Interviewer: The target is a DUF2452 domain-containing protein from Hydrotalea.

Target sequence: MSVLPYASSVGSVVIQPTKQGMIKHKALTAMEEQTNMQLEQIKQQIELLARQAQEIRKRRELSLMIYDAQINFKPQIGQVYYLYEKKDGNYLLSLVAPKEWAGSGPFKQFLASVQLLTDHTWVEVA

Starting nanobody sequence: EVQLVESGGGVVQPGGSLRLSCAASGFTLSDLVMYWYRQAAGIERELIASIPFYGFTKYVDSVKGRFTISRDNSENTMYLQMNSLRAEDTGLYYCASDRLLSEDPSADSMDYWGQGTLVTVSS

Predicted complex (target, then binder):
Amino acid sequence: MSVLPYASSVGSVVIQPTKQGMIKHKALTAMEEQTNMQLEQIKQQIELLARQAQEIRKRRELSLMIYDAQINFKPQIGQVYYLYEKKDGNYLLSLVAPKEWAGSGPFKQFLASVQLLTDHTWVEVA
Amino acid sequence: EVQLVESGGGVVQPGGSLRLSCAASGFTLSDLVMYWYRQAAGIERELIASIPFYGFTKYVDSVKGRFTISRDNSENTMYLQMNSLRAEDTGLYYCASDRLLSEDPSADSMDYWGQGTLVTVSS
């Protein structure tokens, strides 16, 4: 059965394993590769945005912890401080780095090095 | 691709202990707030424990003092140590996390779930 170049209608298809079938197969494969590449690019953008959202969540958590912490000084923008868990379970923000304490110090553990940003939120620093 | 795999479930007598593991791949555990949920038969999933980025772990009242959530970042694995187990602790245990902030850590807001590990507490 031969297919002539007339106006096409939906649902009428005659396919033979011929040159036209191979052309259609190659076109579908190329379309799948193109759409897969586009979807992968979108996936990468979603992953980037998700990482950015988690960084904001980290800053929020850290800022809330610091507002609950014992602070014996006025924090300055750009200054690095050190957040500790005290042995009584409360938080302490200190100017003294973990290795600057004599012995283990009065702390259960060191939590993070933190910095006050110009927007008055706190971020962990290395 | 993100994947969470729970393990360590089993059958234990009342008063016994189990340690559940949640191995993560495709992301770093310390970059997400991680959660444990449990589901008893015929009941909605219940949040039982969370481990935040920096602060204290949190627990539902029914497990406080008996369960301990922790993570080992070098193994990219979260744990739930369950002690003094009771019959009411029987259920499927899931680890979970969300990638996009929601205002409320409900089951509906989780983007990643493991397949669950069954814990049965029976005499």

Designer: Every structure and outcome here is a computed prediction, with no binding measurements behind it.

Interviewer: Numbering each chain sequentially, what does the binder edit L100G do?

Designer: Leu100, in CDR3, rests against target Ala50. Replacing it is predicted to be advantageous, and this mutant becomes the template. Gly100 only grazes target Ala53, Gln54 and Arg57, and binder Pro52 and Leu101 lose some packing, but binder Glu1, Gly26 and Arg99 gain contacts with target Lys43, Arg51 and Ile46, respectively. Removing the side chain may let the binder settle better along the helix.

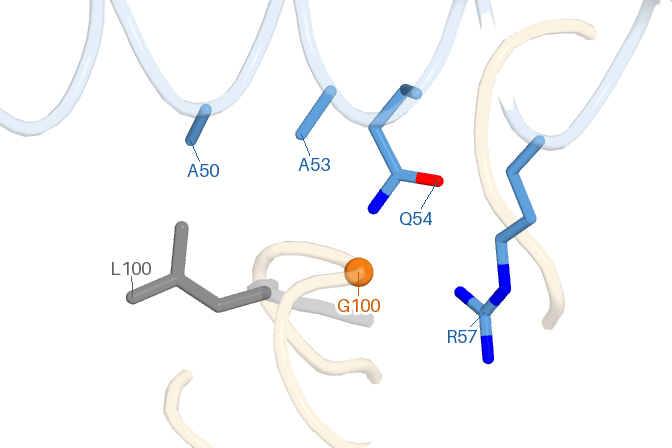
L100G is shown with the old side chain gray, the new residue orange, and target Ala50, Ala53, Gln54 and Arg57 blue. In every panel, a dashed line is a polar contact in that particular model; the text counts only contacts that most of the models share.

Interviewer: What about P52S, in CDR2?

Designer: Pro52 makes only faint contact with target Glu61. Predicted affinity rises with serine, so the edit joins the template. Ser52 hydrogen-bonds to Glu61, although binder Val33 loosens against target Arg57. A small hydroxyl probably suits the carboxylate better than a proline ring, which cannot donate a hydrogen bond.

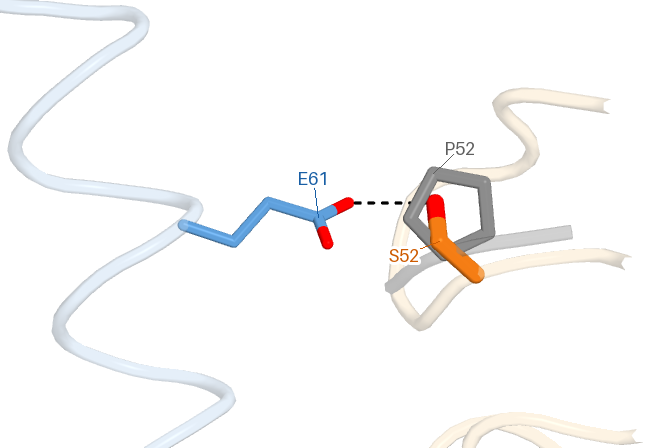
P52S is shown beside target Glu61.

Interviewer: How do V33I and R99E fare together?

Designer: Val33, in CDR1, skims target Arg57, while Arg99, in CDR3, lies against target Ile46 and Ala50 and forms a salt bridge with Glu47. The mutant ranks worse and is set aside. Ile33 packs against Arg57 and the Glu99 backbone bonds to target Gln54, but the salt bridge goes, as does binder Tyr112's hold on Glu47. Placing an acid near Glu47 is a plausible cause, though neither edit is isolated.

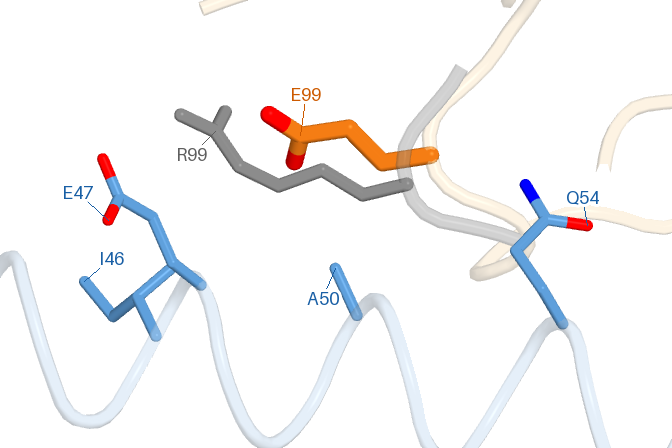
R99E is shown with target Ile46, Glu47, Ala50 and Gln54.

Interviewer: And S97L, at the base of CDR3?

Designer: Ser97 has no persistent contact with the target. Predicted binding is greatly reduced, so serine stays. Leu97 finds no steady partner either, while binder Arg99 loses target Ile46 and Glu47, and binder Ser30 loses target Lys58. The effect looks indirect, perhaps because the extra bulk shifts the loops.

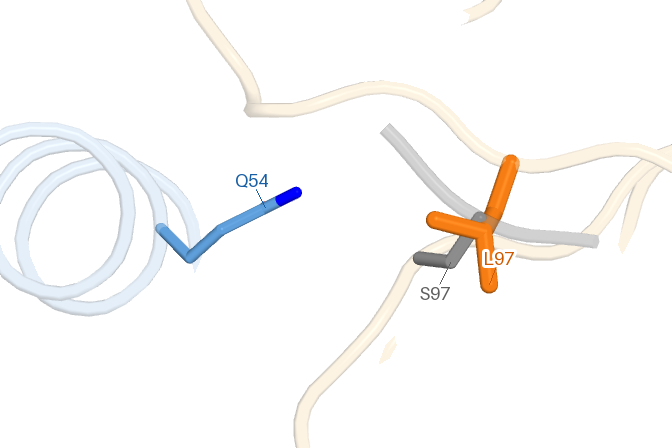
S97L is shown with target Gln54.

Interviewer: What happens with S30T?

Designer: Ser30, in CDR1, hydrogen-bonds through its backbone to target Lys58. The edit is predicted to be very damaging and is dropped. Thr30 hardly reaches Lys58, and binder Asp98, Arg99 and Tyr112 also give up contacts. Threonine's branched side chain may disfavor the backbone shape this loop needs.

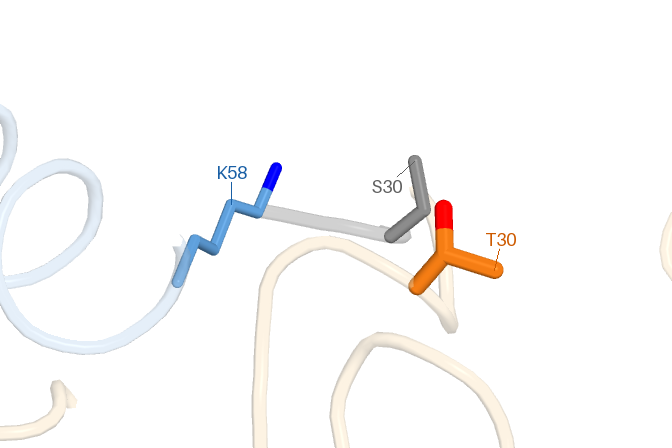
S30T is shown next to target Lys58.

Interviewer: What comes of pairing F56I with S102N?

Designer: Phe56, in CDR2, contacts target Glu61, Met65 and Tyr91, while Ser102, in CDR3, brushes target Arg57. Predicted binding is improved, and both edits enter the template. Ile56 sits against target Met65, Glu85, Tyr91 and Leu111, and binder Gly55 gains a backbone hydrogen bond to target Gln109. Asn102 still only brushes Arg57. Isoleucine may fit better where helix meets strands, but the gain cannot be assigned to either edit alone.

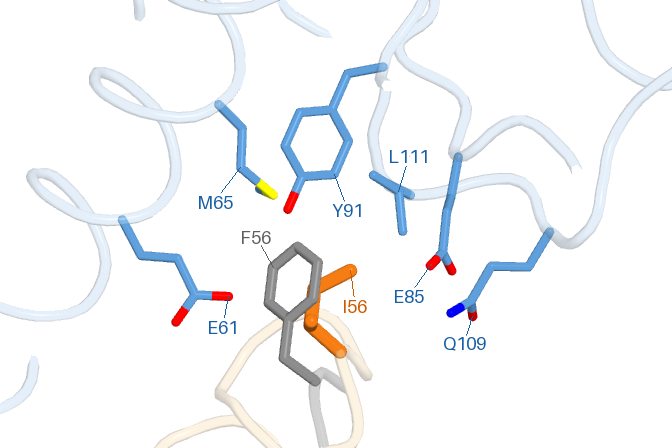
F56I is shown among target Glu61, Met65, Glu85, Tyr91, Gln109 and Leu111.

Interviewer: How does S52M compare with that template?

Designer: Ser52 hydrogen-bonds to target Glu61. With methionine, predicted affinity falls, so the template keeps serine. Met52 merely packs against Glu61, and although its CDR2 neighbors gain contacts, CDR1 loses contacts with target Arg51 and Lys58. The longer side chain may tilt the binder, favoring one loop at another's expense.

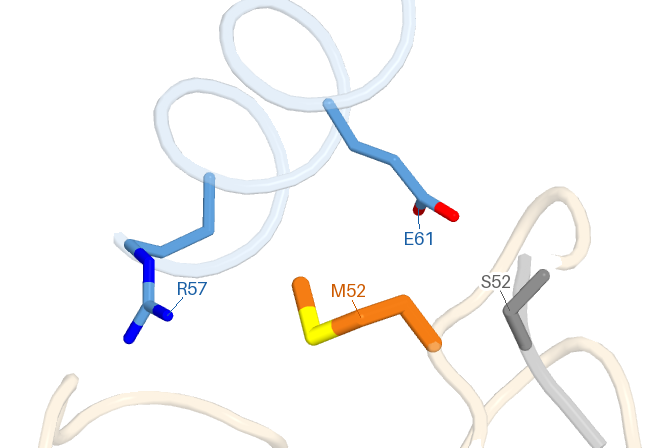
S52M is shown with target Arg57 and Glu61.

Interviewer: What does G100H do?

Designer: Gly100 lightly touches target Ala53, Gln54 and Arg57. Histidine is predicted to be harmful and is not kept. His100 makes a backbone hydrogen bond to Arg57, but binder Gly26 and Phe27 lose target Arg51, and binder Ser30 loses target Lys58. As with leucine, a side chain here seems to disturb the fit elsewhere.

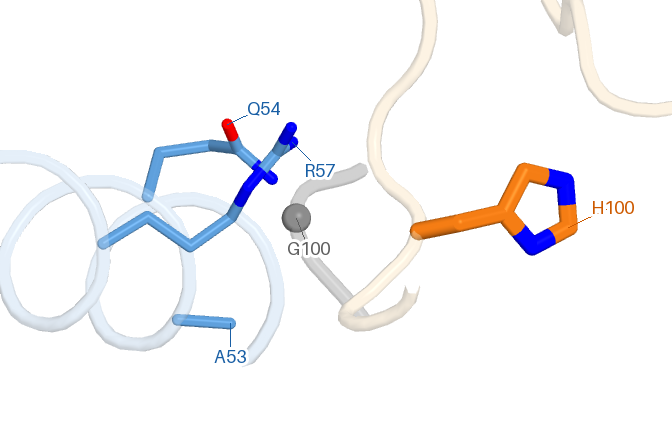
G100H is shown against target Ala53, Gln54 and Arg57.

Interviewer: And G100W, replacing the same glancing contacts?

Designer: This mutant ranks worse, and glycine remains. Trp100 leans on target Ala50, and binder residues 100 to 102 all engage target Arg57. However, hydrogen bonds disappear between binder Tyr54 and target Glu61, and between binder Tyr112 and target Glu47. The local gains apparently do not repay the cost of accommodating the ring.

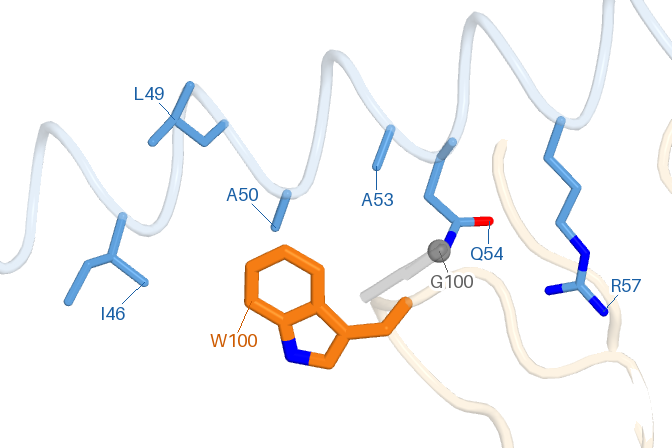
G100W is shown with target Ile46, Leu49, Ala50, Ala53, Gln54 and Arg57.

Interviewer: What about G100P at that lightly touching position?

Designer: Predicted affinity falls sharply, leaving the template as it is. Pro100 presses against target Ala50, Ala53 and Gln54 and bonds through its backbone to Arg57. Meanwhile, binder Tyr54 and Asp98 lose backbone hydrogen bonds, and binder Arg99 loses its salt bridge. Proline adds rigidity as well as bulk, which may explain the larger penalty.

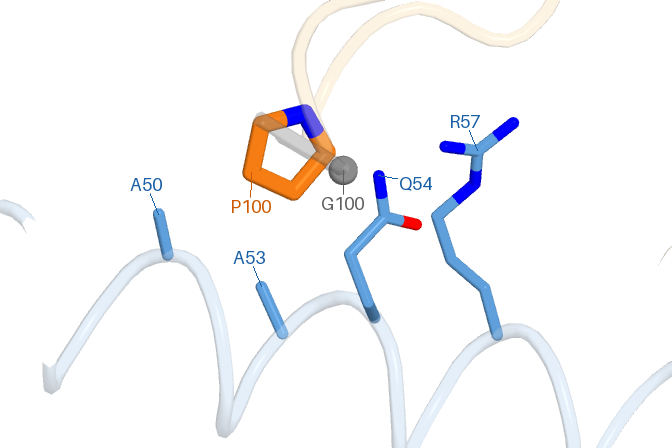
G100P is shown beside target Ala50, Ala53, Gln54 and Arg57.

Interviewer: How does R99K turn out?

Designer: Arg99 lies along target Ile46 and Ala50 and pairs with Glu47. Predicted binding is essentially unchanged, and the template retains arginine. Lys99 reproduces those contacts, which suggests that a long side chain ending in a positive charge is sufficient.

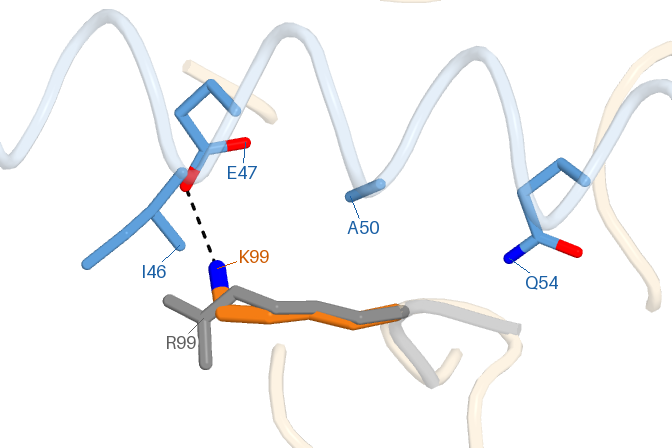
R99K is shown with target Ile46, Glu47, Ala50 and Gln54.

Interviewer: What is the effect of G26P, in CDR1?

Designer: The Gly26 backbone hydrogen-bonds to target Arg51. Proline is predicted to be tolerated, with no gain to carry forward. Pro26 keeps only a slight touch on Arg51 while the other contacts hold, so that hydrogen bond seems dispensable on its own.

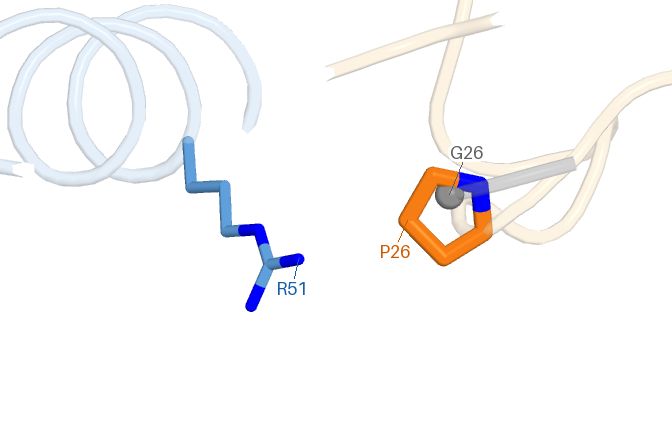
G26P is shown near target Arg51.

Interviewer: And Y54L, in CDR2?

Designer: Tyr54 nestles among target Lys58, Glu61, Leu62, Met65, Leu111, Ala112 and Glu124, hydrogen-bonding to Glu124 and, through its backbone, to Glu61. The mutant ranks far worse and is discarded. It cannot be placed reliably on the target, so its contacts are unknown. Leucine probably cannot replace a broad ring and hydroxyl that span helix and strands.

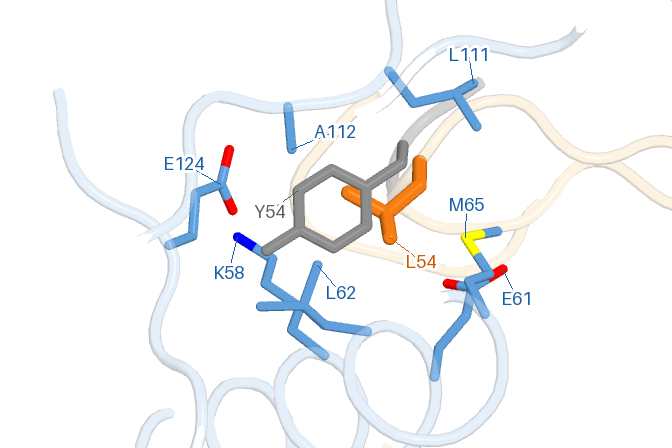
Y54L is shown with target Lys58, Glu61, Leu62, Met65, Leu111, Ala112 and Glu124.

Interviewer: What follows from I56V?

Designer: Ile56 touches target Met65, Glu85, Tyr91 and Leu111. Shortening it is predicted to be harmless, though isoleucine stays in the template. Val56 retains only Leu111, while binder Tyr35 gains a hydrogen bond to target Arg57 and binder Tyr54 loses one to target Glu61. Isoleucine's full reach appears unnecessary.

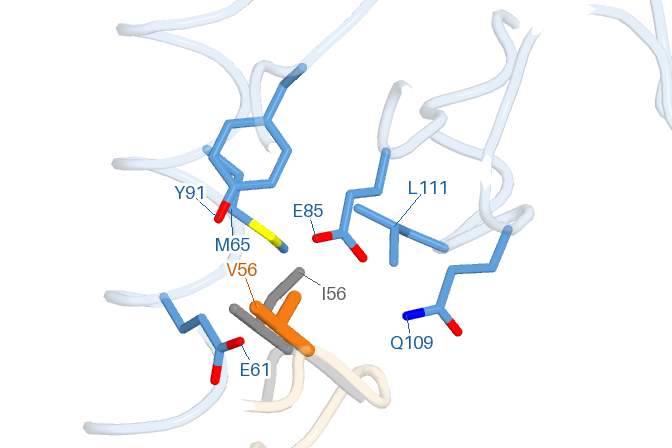
I56V is shown among target Glu61, Met65, Glu85, Tyr91, Gln109 and Leu111.

Interviewer: S52K replaces the serine that hydrogen-bonds to target Glu61. How does it do?

Designer: It is predicted to be severely harmful, and serine is retained. Despite the opposite charges, Lys52 scarcely meets Glu61 and forms no salt bridge. Some contacts appear nearby, but CDR1 loses the same ones to target Arg51 and Lys58 as it does with methionine. Size probably matters more than charge here.

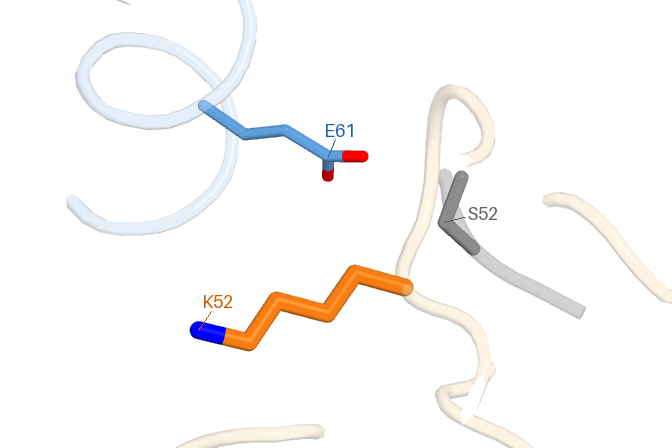
S52K is shown next to target Glu61.

Interviewer: What about F53M together with Y54A?

Designer: In CDR2, Phe53 lies against target Arg57, Lys58 and Glu61, while Tyr54 reaches from that helix to the strands. Predicted binding is drastically reduced, and neither edit is kept. No dependable bound arrangement emerges. Losing Tyr54 could be enough, given Y54L, so the effect of Met53 remains unresolved.

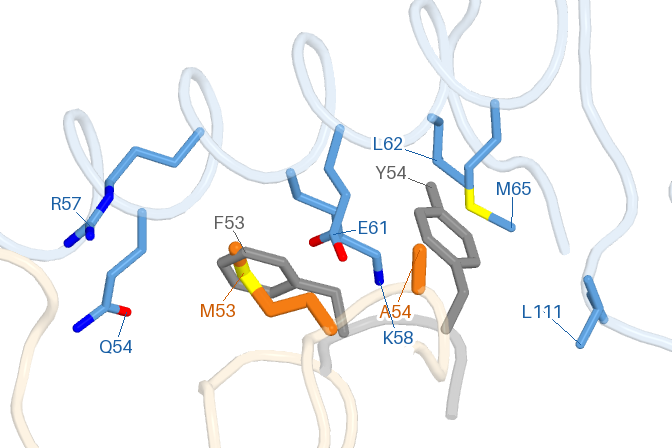
F53M and Y54A are shown with target Gln54, Arg57, Lys58, Glu61, Leu62, Met65 and Leu111.

Interviewer: How does D31N fare?

Designer: Asp31, in CDR1, forms a salt bridge with target Lys58. The mutant ranks about level with the template, which keeps aspartate. Asn31 hydrogen-bonds to the same lysine, so a neutral polar partner seems to serve as well as a charged one.

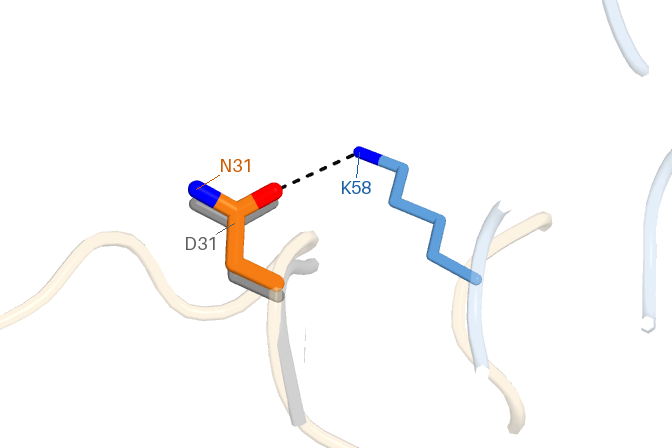
D31N is shown beside target Lys58.

Interviewer: And G55L?

Designer: Gly55, in CDR2, makes a backbone hydrogen bond to target Gln109. Predicted affinity holds roughly steady, and the edit is not adopted. Leu55 just grazes Gln109, while binder Ile56 trades target Tyr91 and Leu111 for Glu61. This part of the loop seems able to rearrange at little cost.

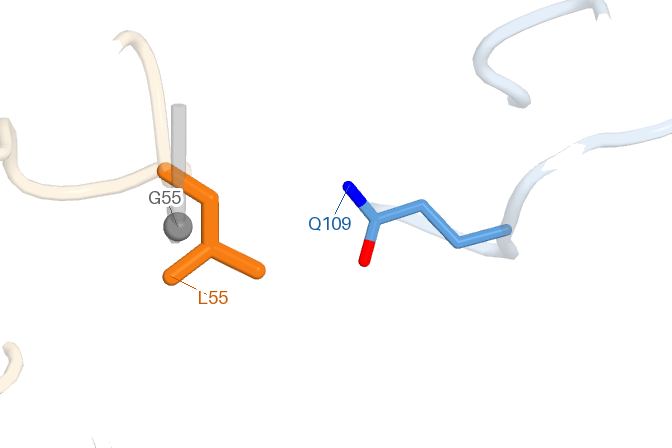
G55L is shown with target Gln109.

Interviewer: Which design ranks best overall?

Designer: The template carrying P52S, F56I, L100G and S102N. It ranks far better than the starting nanobody, and its interface is predicted with confidence.

Its sequence: EVQLVESGGGVVQPGGSLRLSCAASGFTLSDLVMYWYRQAAGIERELIASISFYGITKYVDSVKGRFTISRDNSENTMYLQMNSLRAEDTGLYYCASDRGLNEDPSADSMDYWGQGTLVTVSS

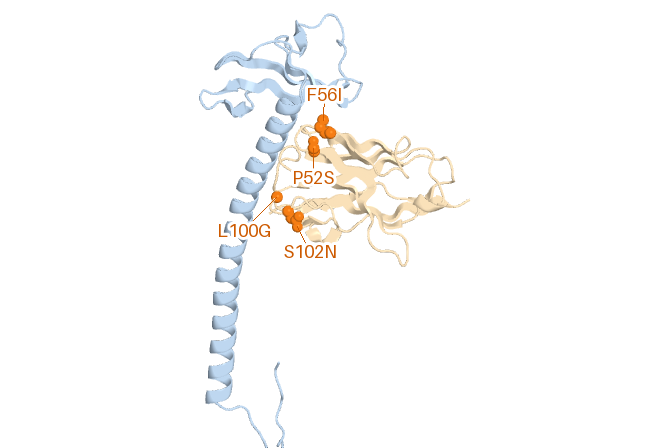
The whole final complex is shown with the target pale blue, the binder pale orange, and side chains that differ from the start as orange spheres.

Interviewer: What does this target want from a binder?

Designer: The predictions favor a binder that follows the target's charged helix and reaches onto the neighboring strands. In CDR2, that means tyrosine at 54, with Phe53 packed alongside, and a small hydrogen-bonding serine at 52 facing target Glu61. A branched hydrophobic residue, isoleucine or valine, suits 56. In CDR3, they favor glycine at 100 and arginine or lysine at 99 opposite target Glu47. Binder Asp98 and Glu103 form modelled salt bridges with target Arg57 and Arg60, though no mutant tests them. Binder positions 26, 31 and 55 look more forgiving.

The predictions argue against replacing binder Tyr54, putting long side chains at 52, or adding bulk or rigidity at 100. They also disfavor threonine at 30, leucine at 97 and possibly an acid at 99. Extra contacts at the edited residue are a poor guide when the rest of the interface gives way to make room for them.